# Side-chain replacements in a minibinder against RicR

Target, the copper-sensing transcriptional repressor RicR from Actinomycetes (possibly one domain of it): MRNADAATQKRILNRLKRARGQLDAVINAVEGDSSCREVVTQLSAVSTALDRAGFAIVSTAMQYCIADPEKTAEEEDGLTVEELEKLFLSLS

Starting minibinder, 65 residues: MNLPEQALILYRQLREKLETIIDIADREPGKVTRGYYELLLRLHAEVEDMIAEVEEAIRRIEAAQ

Structure prediction before any mutation:
């Protein structure tokens, strides 16, 4: 229970895998003359999935750095969740 | 493999798929609308940014060990 548990890590990776599958569907639609509406809808879902996965990945990496109790005293890897969120918003 | 390394593999696969779609759009004008093409370019840029961030996160984790 220290940092991102296996369920949390799997949720993050599943969002990325979902985005990968949605991009495969976009490729098929573009190759097959599907409507613009369908293609736009699928790509919007990819954009949403990527934003959520990016934030979760940085949060999880930060939790790995914090969860080592032998390094806890005077640890200066101290991006808070709020600072990580600001970082991701600035990248958008 | 840890989470950042698995994410890096997936992000690189996403970049490859976006590049495939963009290449089709470049070769076949009119296949996608201009607004859609611009969204593809933005998603590609976002994925490249995330690859760089995940690579940096991996370097930080390795330096902490």
């Amino acid at each position: 229970m220290r940092n991102a548990d296996a369920a949390t890590q799997k949720r993050i990776l599943n969002r990325l895998k979902r985005a990968r599958g949605q991009l495969d569907a976009v490729i098929n639609a573009v190759e097959g003359d599907s409507s613009c509406r369908e293609v736009v809808t699928q790509l919007s879902a990819v954009s949403t999935a990527l934003d959520r996965a990016g934030f979760a990945i940085v949060s999880t990496a930060m939790q790995y750095c914090i969860a080592d109790p032998e390094k806890t005293a005077e640890e200066e890897d101290g991006l808070t969740v709020e600072e990580l969120e600001k970082l991701f918003l600035s990248l958008s | 493999m840890n989470l950042p390394e698995q994410a890096l593999i997936l992000y690189r696969q996403l970049r490859e798929k976006l590049e495939t779609i963009i290449d089709i759009a470049d070769r076949e004008p009119g296949k996608v609308t201009r607004g859609y093409y611009e969204l593809l370019l933005r998603l590609h840029a976002e994925v490249e940014d995330m690859i760089a961030e995940v690579e940096e996160a991996i370097r930080r984790i390795e330096a902490a060990q």

The site was a largely hydrophobic helical surface, including target L13, L16, L23, I27, V30, L43, L50 and I57, with charges at R20, D24 and D51. The binder's first helix lay mainly along target Q9 to E31, its connecting loop met V30 and E31, and its second helix faced the stretch from V39 to G54. All structures and outcomes here came from computed predictions rather than measurements.

## Round 1: E56A

E56A left predicted binding essentially unchanged, and the starting design remained the current lead. Neither glutamate nor alanine at this second-helix position kept in contact with the target. Binder Y11 lost its hydrogen bond to the target G54 backbone at no evident cost.

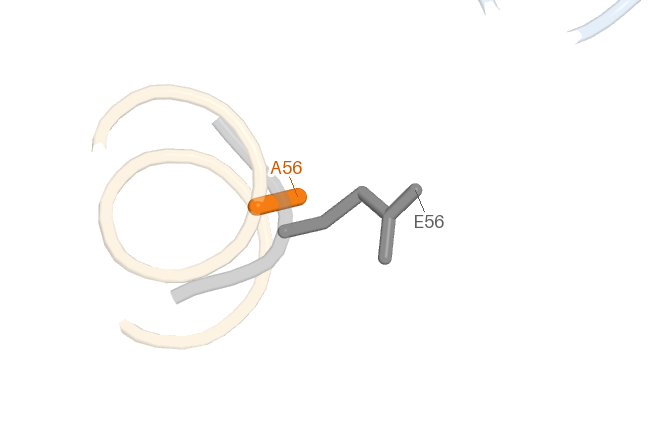
E56A, with no target residue near enough to draw; close-ups show the old side chain in gray, the new one in orange and target residues in blue. Dashes in these pictures mark polar contacts in a single prediction; only those that persist from model to model count as bonds in the text.

## Round 2: K31Y

K31Y scored below the current lead and was dropped. The loop lysine had hydrogen-bonded to the backbone of target V30 and rested against V30 and E31. The tyrosine variant could not be placed reliably, so a poor fit of the rigid ring was only a possible explanation.

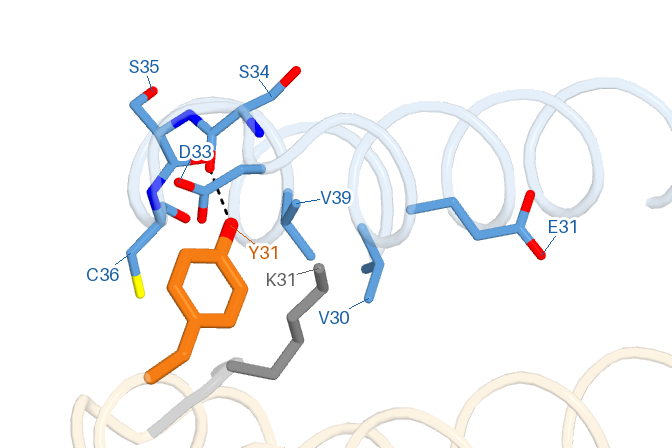
K31Y with target V30, E31, D33, C36 and neighbouring residues.

## Round 3: Q65T

Q65T scored level with the current lead and was not kept. Both residues left the binder's C-terminal position without a lasting target contact.

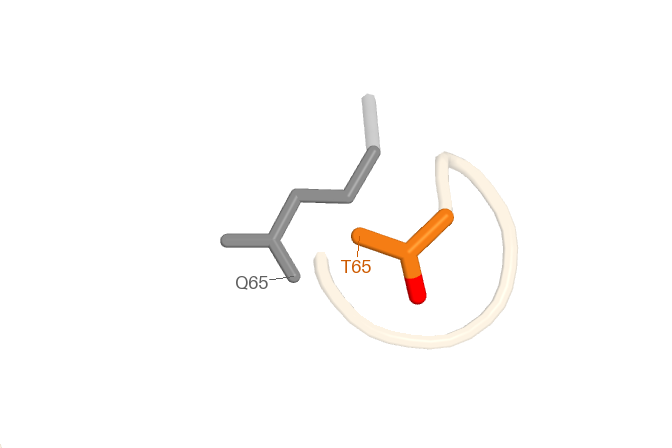
Q65T, with the old binder laid onto the new pose and no target residue near enough to draw.

## Round 4: E53V

E53V gave a large predicted gain and became the current lead. The second-helix glutamate had made no stable contact, whereas valine lightly touched target I57 and L87. Along the same helix, binder R42 gained a hydrogen bond to target S47, binder M50 reached target I57, and binder E56 met target G78. Binder L3, A7 and Y11 lost contacts with target T60, I57 and L50, respectively.

Valine's own contacts seemed too light to explain so much. Removing a charge beside hydrophobic target residues may have let the second helix settle more favorably.

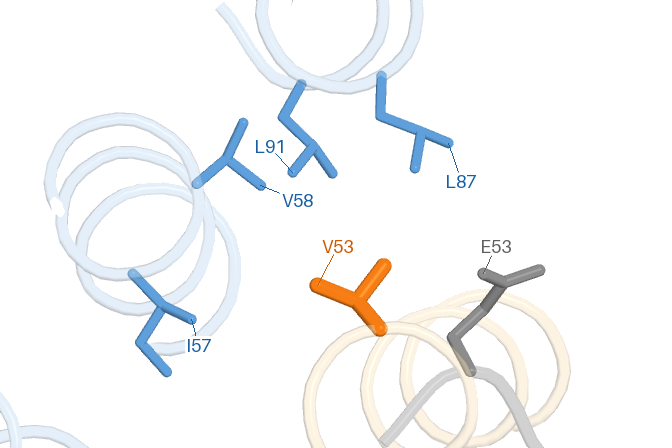
E53V with target I57, V58, L87 and L91.

## Round 5: M50N

With M50N, predicted affinity decreased sharply, so methionine stayed. From the second helix it had packed against target G54 and I57, while asparagine only grazed target L50 and G54. The hydrogen bond from binder R42 also disappeared, and new contacts by binder L3, V47 and I61 did not compensate. A short polar amide probably covered this nonpolar patch poorly.

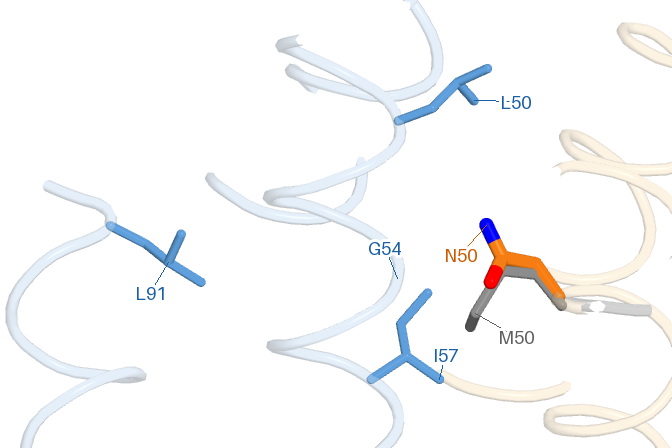
M50N with target L50, G54, I57 and L91.

## Round 6: I21R

I21R made a far poorer predicted binder and was discarded. The first-helix isoleucine had sat against target V26 and I27. No dependable pose emerged with arginine, but a long, charged side chain was plausibly a mismatch for those hydrophobic partners.

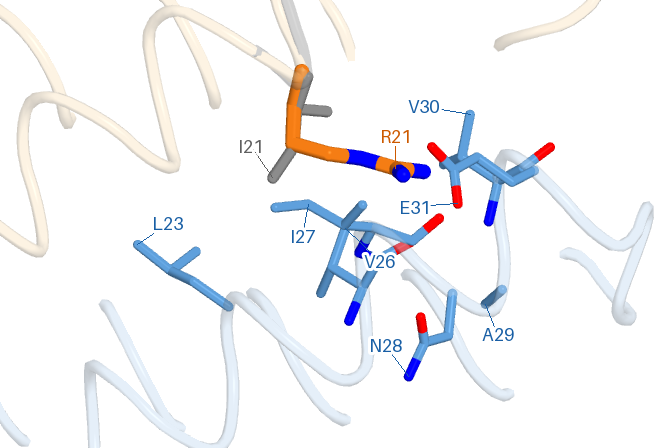
I21R laid onto the earlier design's pose, with target L23, V26, I27 and V30 among the residues drawn.

## Round 7: L43F

L43F scored far below the current lead and was rejected. Leucine in the second helix had contacted target S47, and phenylalanine touched both S47 and target L43. Binder V32 gained a contact with target V30, but binder Y11 and M50 both lost target I57, and binder R42 lost its hydrogen bond. The bulkier ring may have disturbed packing across the interface.

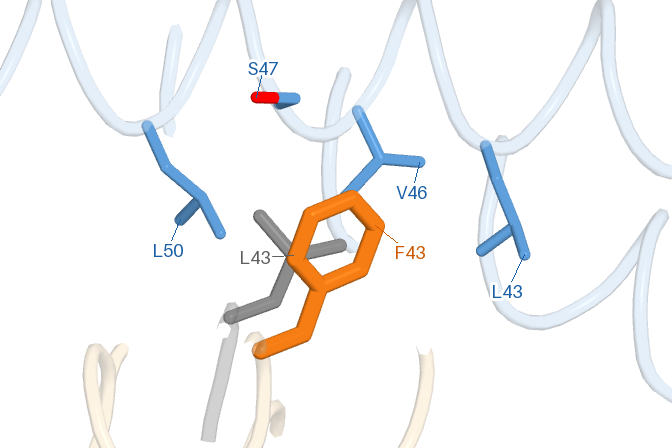
Binder L43F with target L43, V46, S47 and L50.

## Round 8: E46Q

Predicted binding was about the same with E46Q, which was not adopted. The second-helix glutamate had hydrogen-bonded to the backbone of target D51 while lying near its negative charge. Glutamine removed that pairing of like charges, bonded to target D51 and the L50 backbone, and touched target L91. Binder R42 lost its bond to target S47 and binder R60 its contact with target T72, which perhaps offset any local benefit.

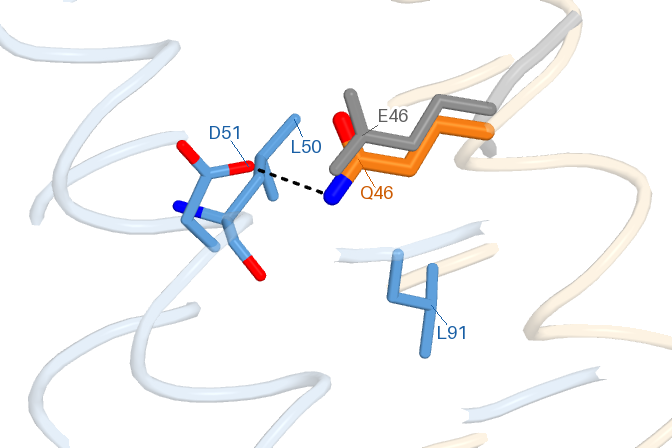
E46Q with target L50, D51 and L91.

## Round 9: L18E

L18E brought a large predicted loss, and leucine was retained. It had packed from the first helix against target L23. The variant took a different pose, with glutamate hydrogen-bonding to the side chain and backbone of target S47 and contacting target L50. The shift suggested that the original hydrophobic setting could not readily accommodate a charge.

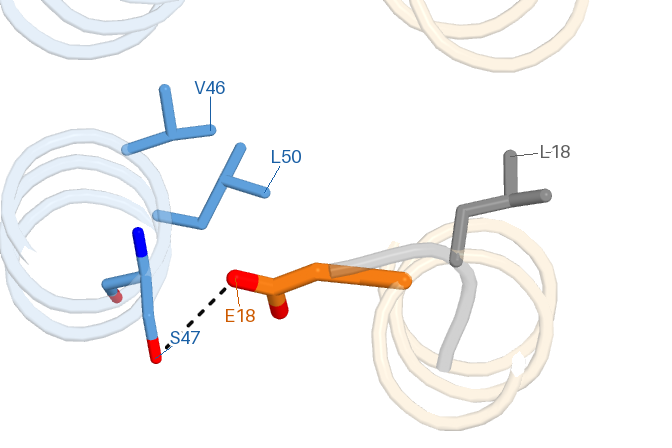
L18E with target V46, S47 and L50, the old binder laid onto the new pose.

## Round 10: Y36T

Predicted affinity increased with Y36T, which joined E53V in the current lead. Tyrosine, early in the second helix, had leaned on target V40, whereas threonine lightly brushed target V39, V40 and L43. Binder V47 gained a contact with target L50, while binder E56 and R60 lost theirs with target G78 and T72. The smaller side chain may have allowed the helix to seat better.

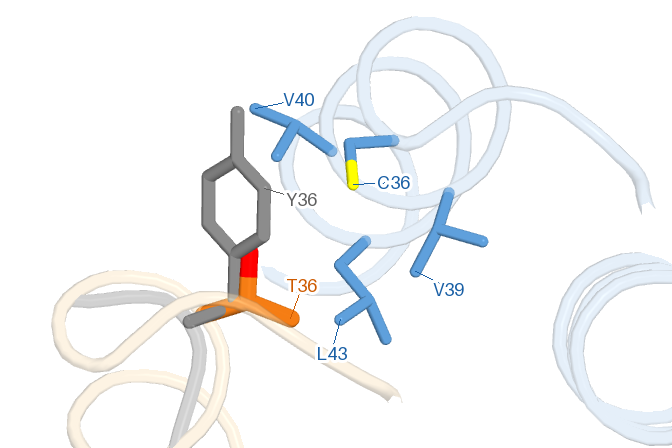
Y36T with target C36, V39, V40 and L43.

## Round 11: A57M

A57M produced neither a predicted gain nor a loss and was left out. Alanine, late in the second helix, had no regular target partner, while methionine reached target T60 and A61. Binder D49, M50 and E56 also gained contacts, and binder R60 lost target L79. The contacts did not explain why the added packing made no difference.

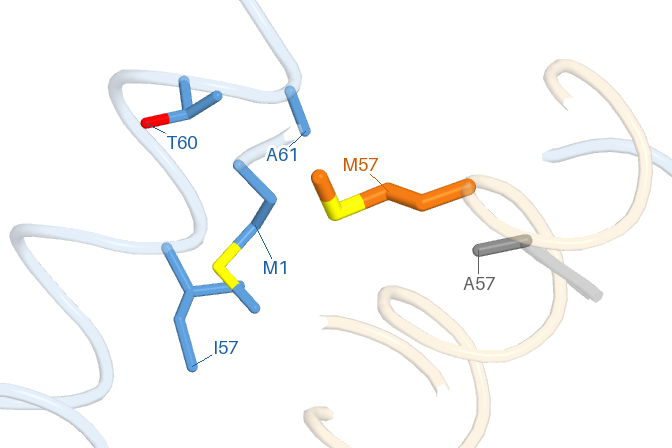
A57M with target M1, I57, T60 and A61.

## Round 12: L14I

L14I scored on a par with the current lead, which stood. In the first helix, leucine had contacted target A19, R20 and L23. Isoleucine kept the latter two and exchanged A19 for target L16 and L50, while binder V47 lost target L50. Either hydrophobic shape apparently suited this position.

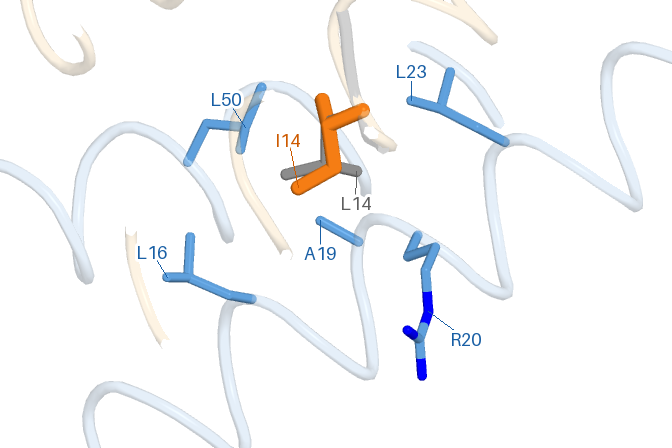
L14I with target L16, A19, R20, L23 and L50.

## Round 13: E56A

E56A, now on the E53V+Y36T background, again left predicted binding unchanged and was not carried forward. Glutamate had only skimmed target L79, and alanine packed against it. Binder E46 gained target L91, and binder R60 gained a contact with target Y64 and a hydrogen bond to T72, all without a net effect.

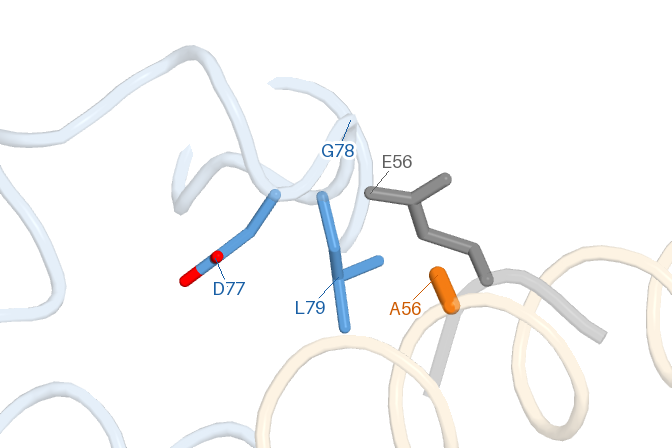
E56A with target D77, G78 and L79.

## Round 14: L43R

Predicted binding was reduced by L43R, so leucine stayed. Arginine kept the contact with target S47, added target L50 and formed a salt bridge with target D51. Binder E46, D49 and M50 gained contacts, but binder V47 lost target L50 and binder R60 lost target L79. As with phenylalanine, extra size may have been a problem, and partly burying a charge could have cost more than the salt bridge returned.

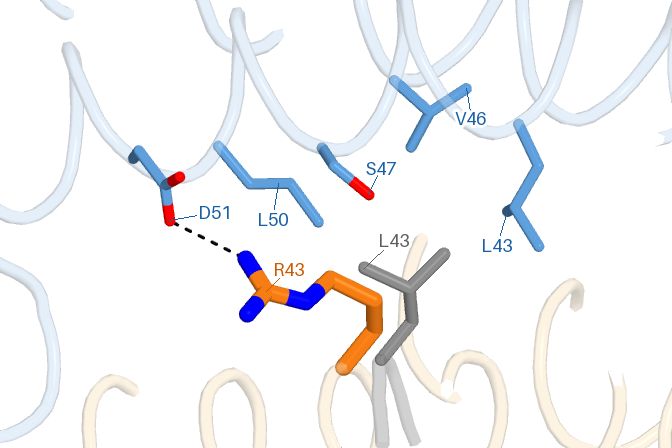
Binder L43R with target L43, V46, S47, L50 and D51.

## Round 15: M50L

M50L was a poorer predicted binder and was set aside. Methionine had covered target G54, I57 and L91. Leucine kept G54 and L91 but traded I57 for target L50, while binder Y11 and V54 picked up target L50 and I57, respectively. Both replacements at this position lost their own contact with target I57, suggesting that methionine's flexible reach mattered alongside its hydrophobicity.

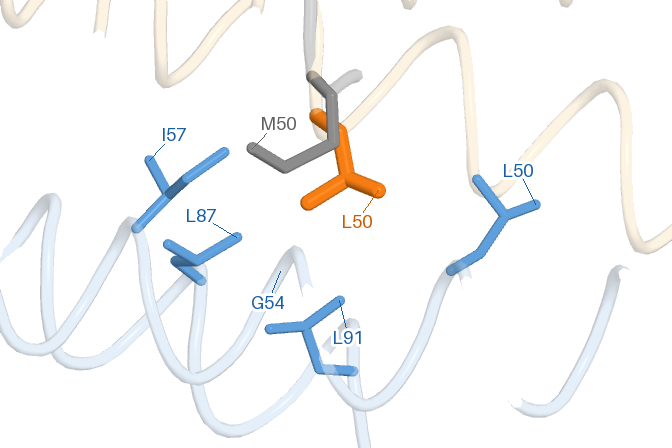
Binder M50L with target L50, G54, I57, L87 and L91.

## Round 16: R60A

Predicted affinity held steady with R60A, and the current lead was kept. Arginine, near the end of the second helix, had rested on target L79, whereas alanine made no persistent contact. That peripheral interaction appeared dispensable.

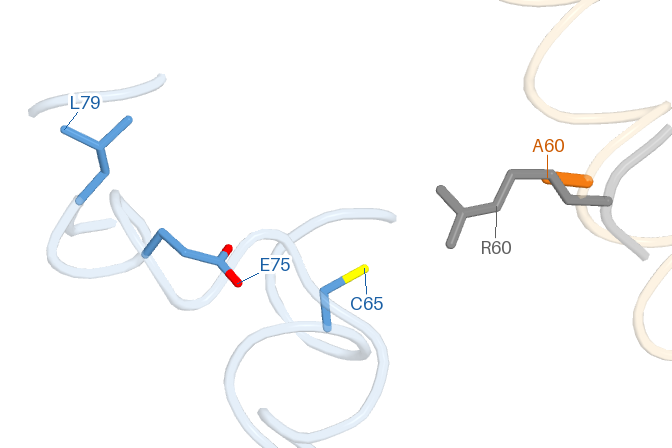
R60A with target C65, E75 and L79.

## Final design: E53V+Y36T

The best design carried E53V+Y36T and scored far above the start, with a confidently predicted interface.

Final sequence: MNLPEQALILYRQLREKLETIIDIADREPGKVTRGTYELLLRLHAEVEDMIAVVEEAIRRIEAAQ

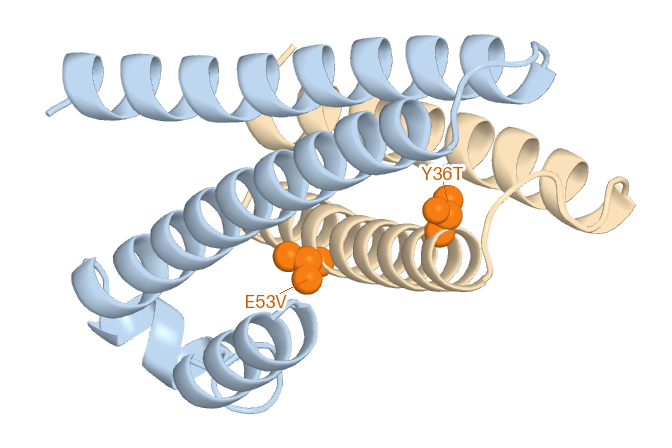
The final complex, with the target in pale blue, the binder in pale orange and the E53V+Y36T side chains as orange spheres.

## What the predictions favored against RicR

The predictions favored a hydrophobic first-helix face, with binder L3, L10, Y11, L14, L18, I21 and I24 covering the target from Q9 to V30. Position 14 accepted isoleucine, but the charged replacements at 18 and 21 brought large predicted losses. Alongside this face, binder Q13 hydrogen-bonded to target R20 and binder K17 formed a salt bridge with target D24, although neither was varied. In the binder's loop, lysine at 31 bonded to the target backbone and was preferred to tyrosine.

On the binder's second helix, the favored residues were a small threonine at 36, leucine rather than a larger side chain at 43, methionine at 50 to reach target I57, and valine rather than glutamate at 53, beside target L87. The replacements tried at binder positions 46, 56, 57, 60 and 65 made little difference. The main things to avoid were charged or short polar side chains in the middle of the hydrophobic interface and extra bulk at binder position 43, even when they offered new hydrogen bonds, more packing or a salt bridge.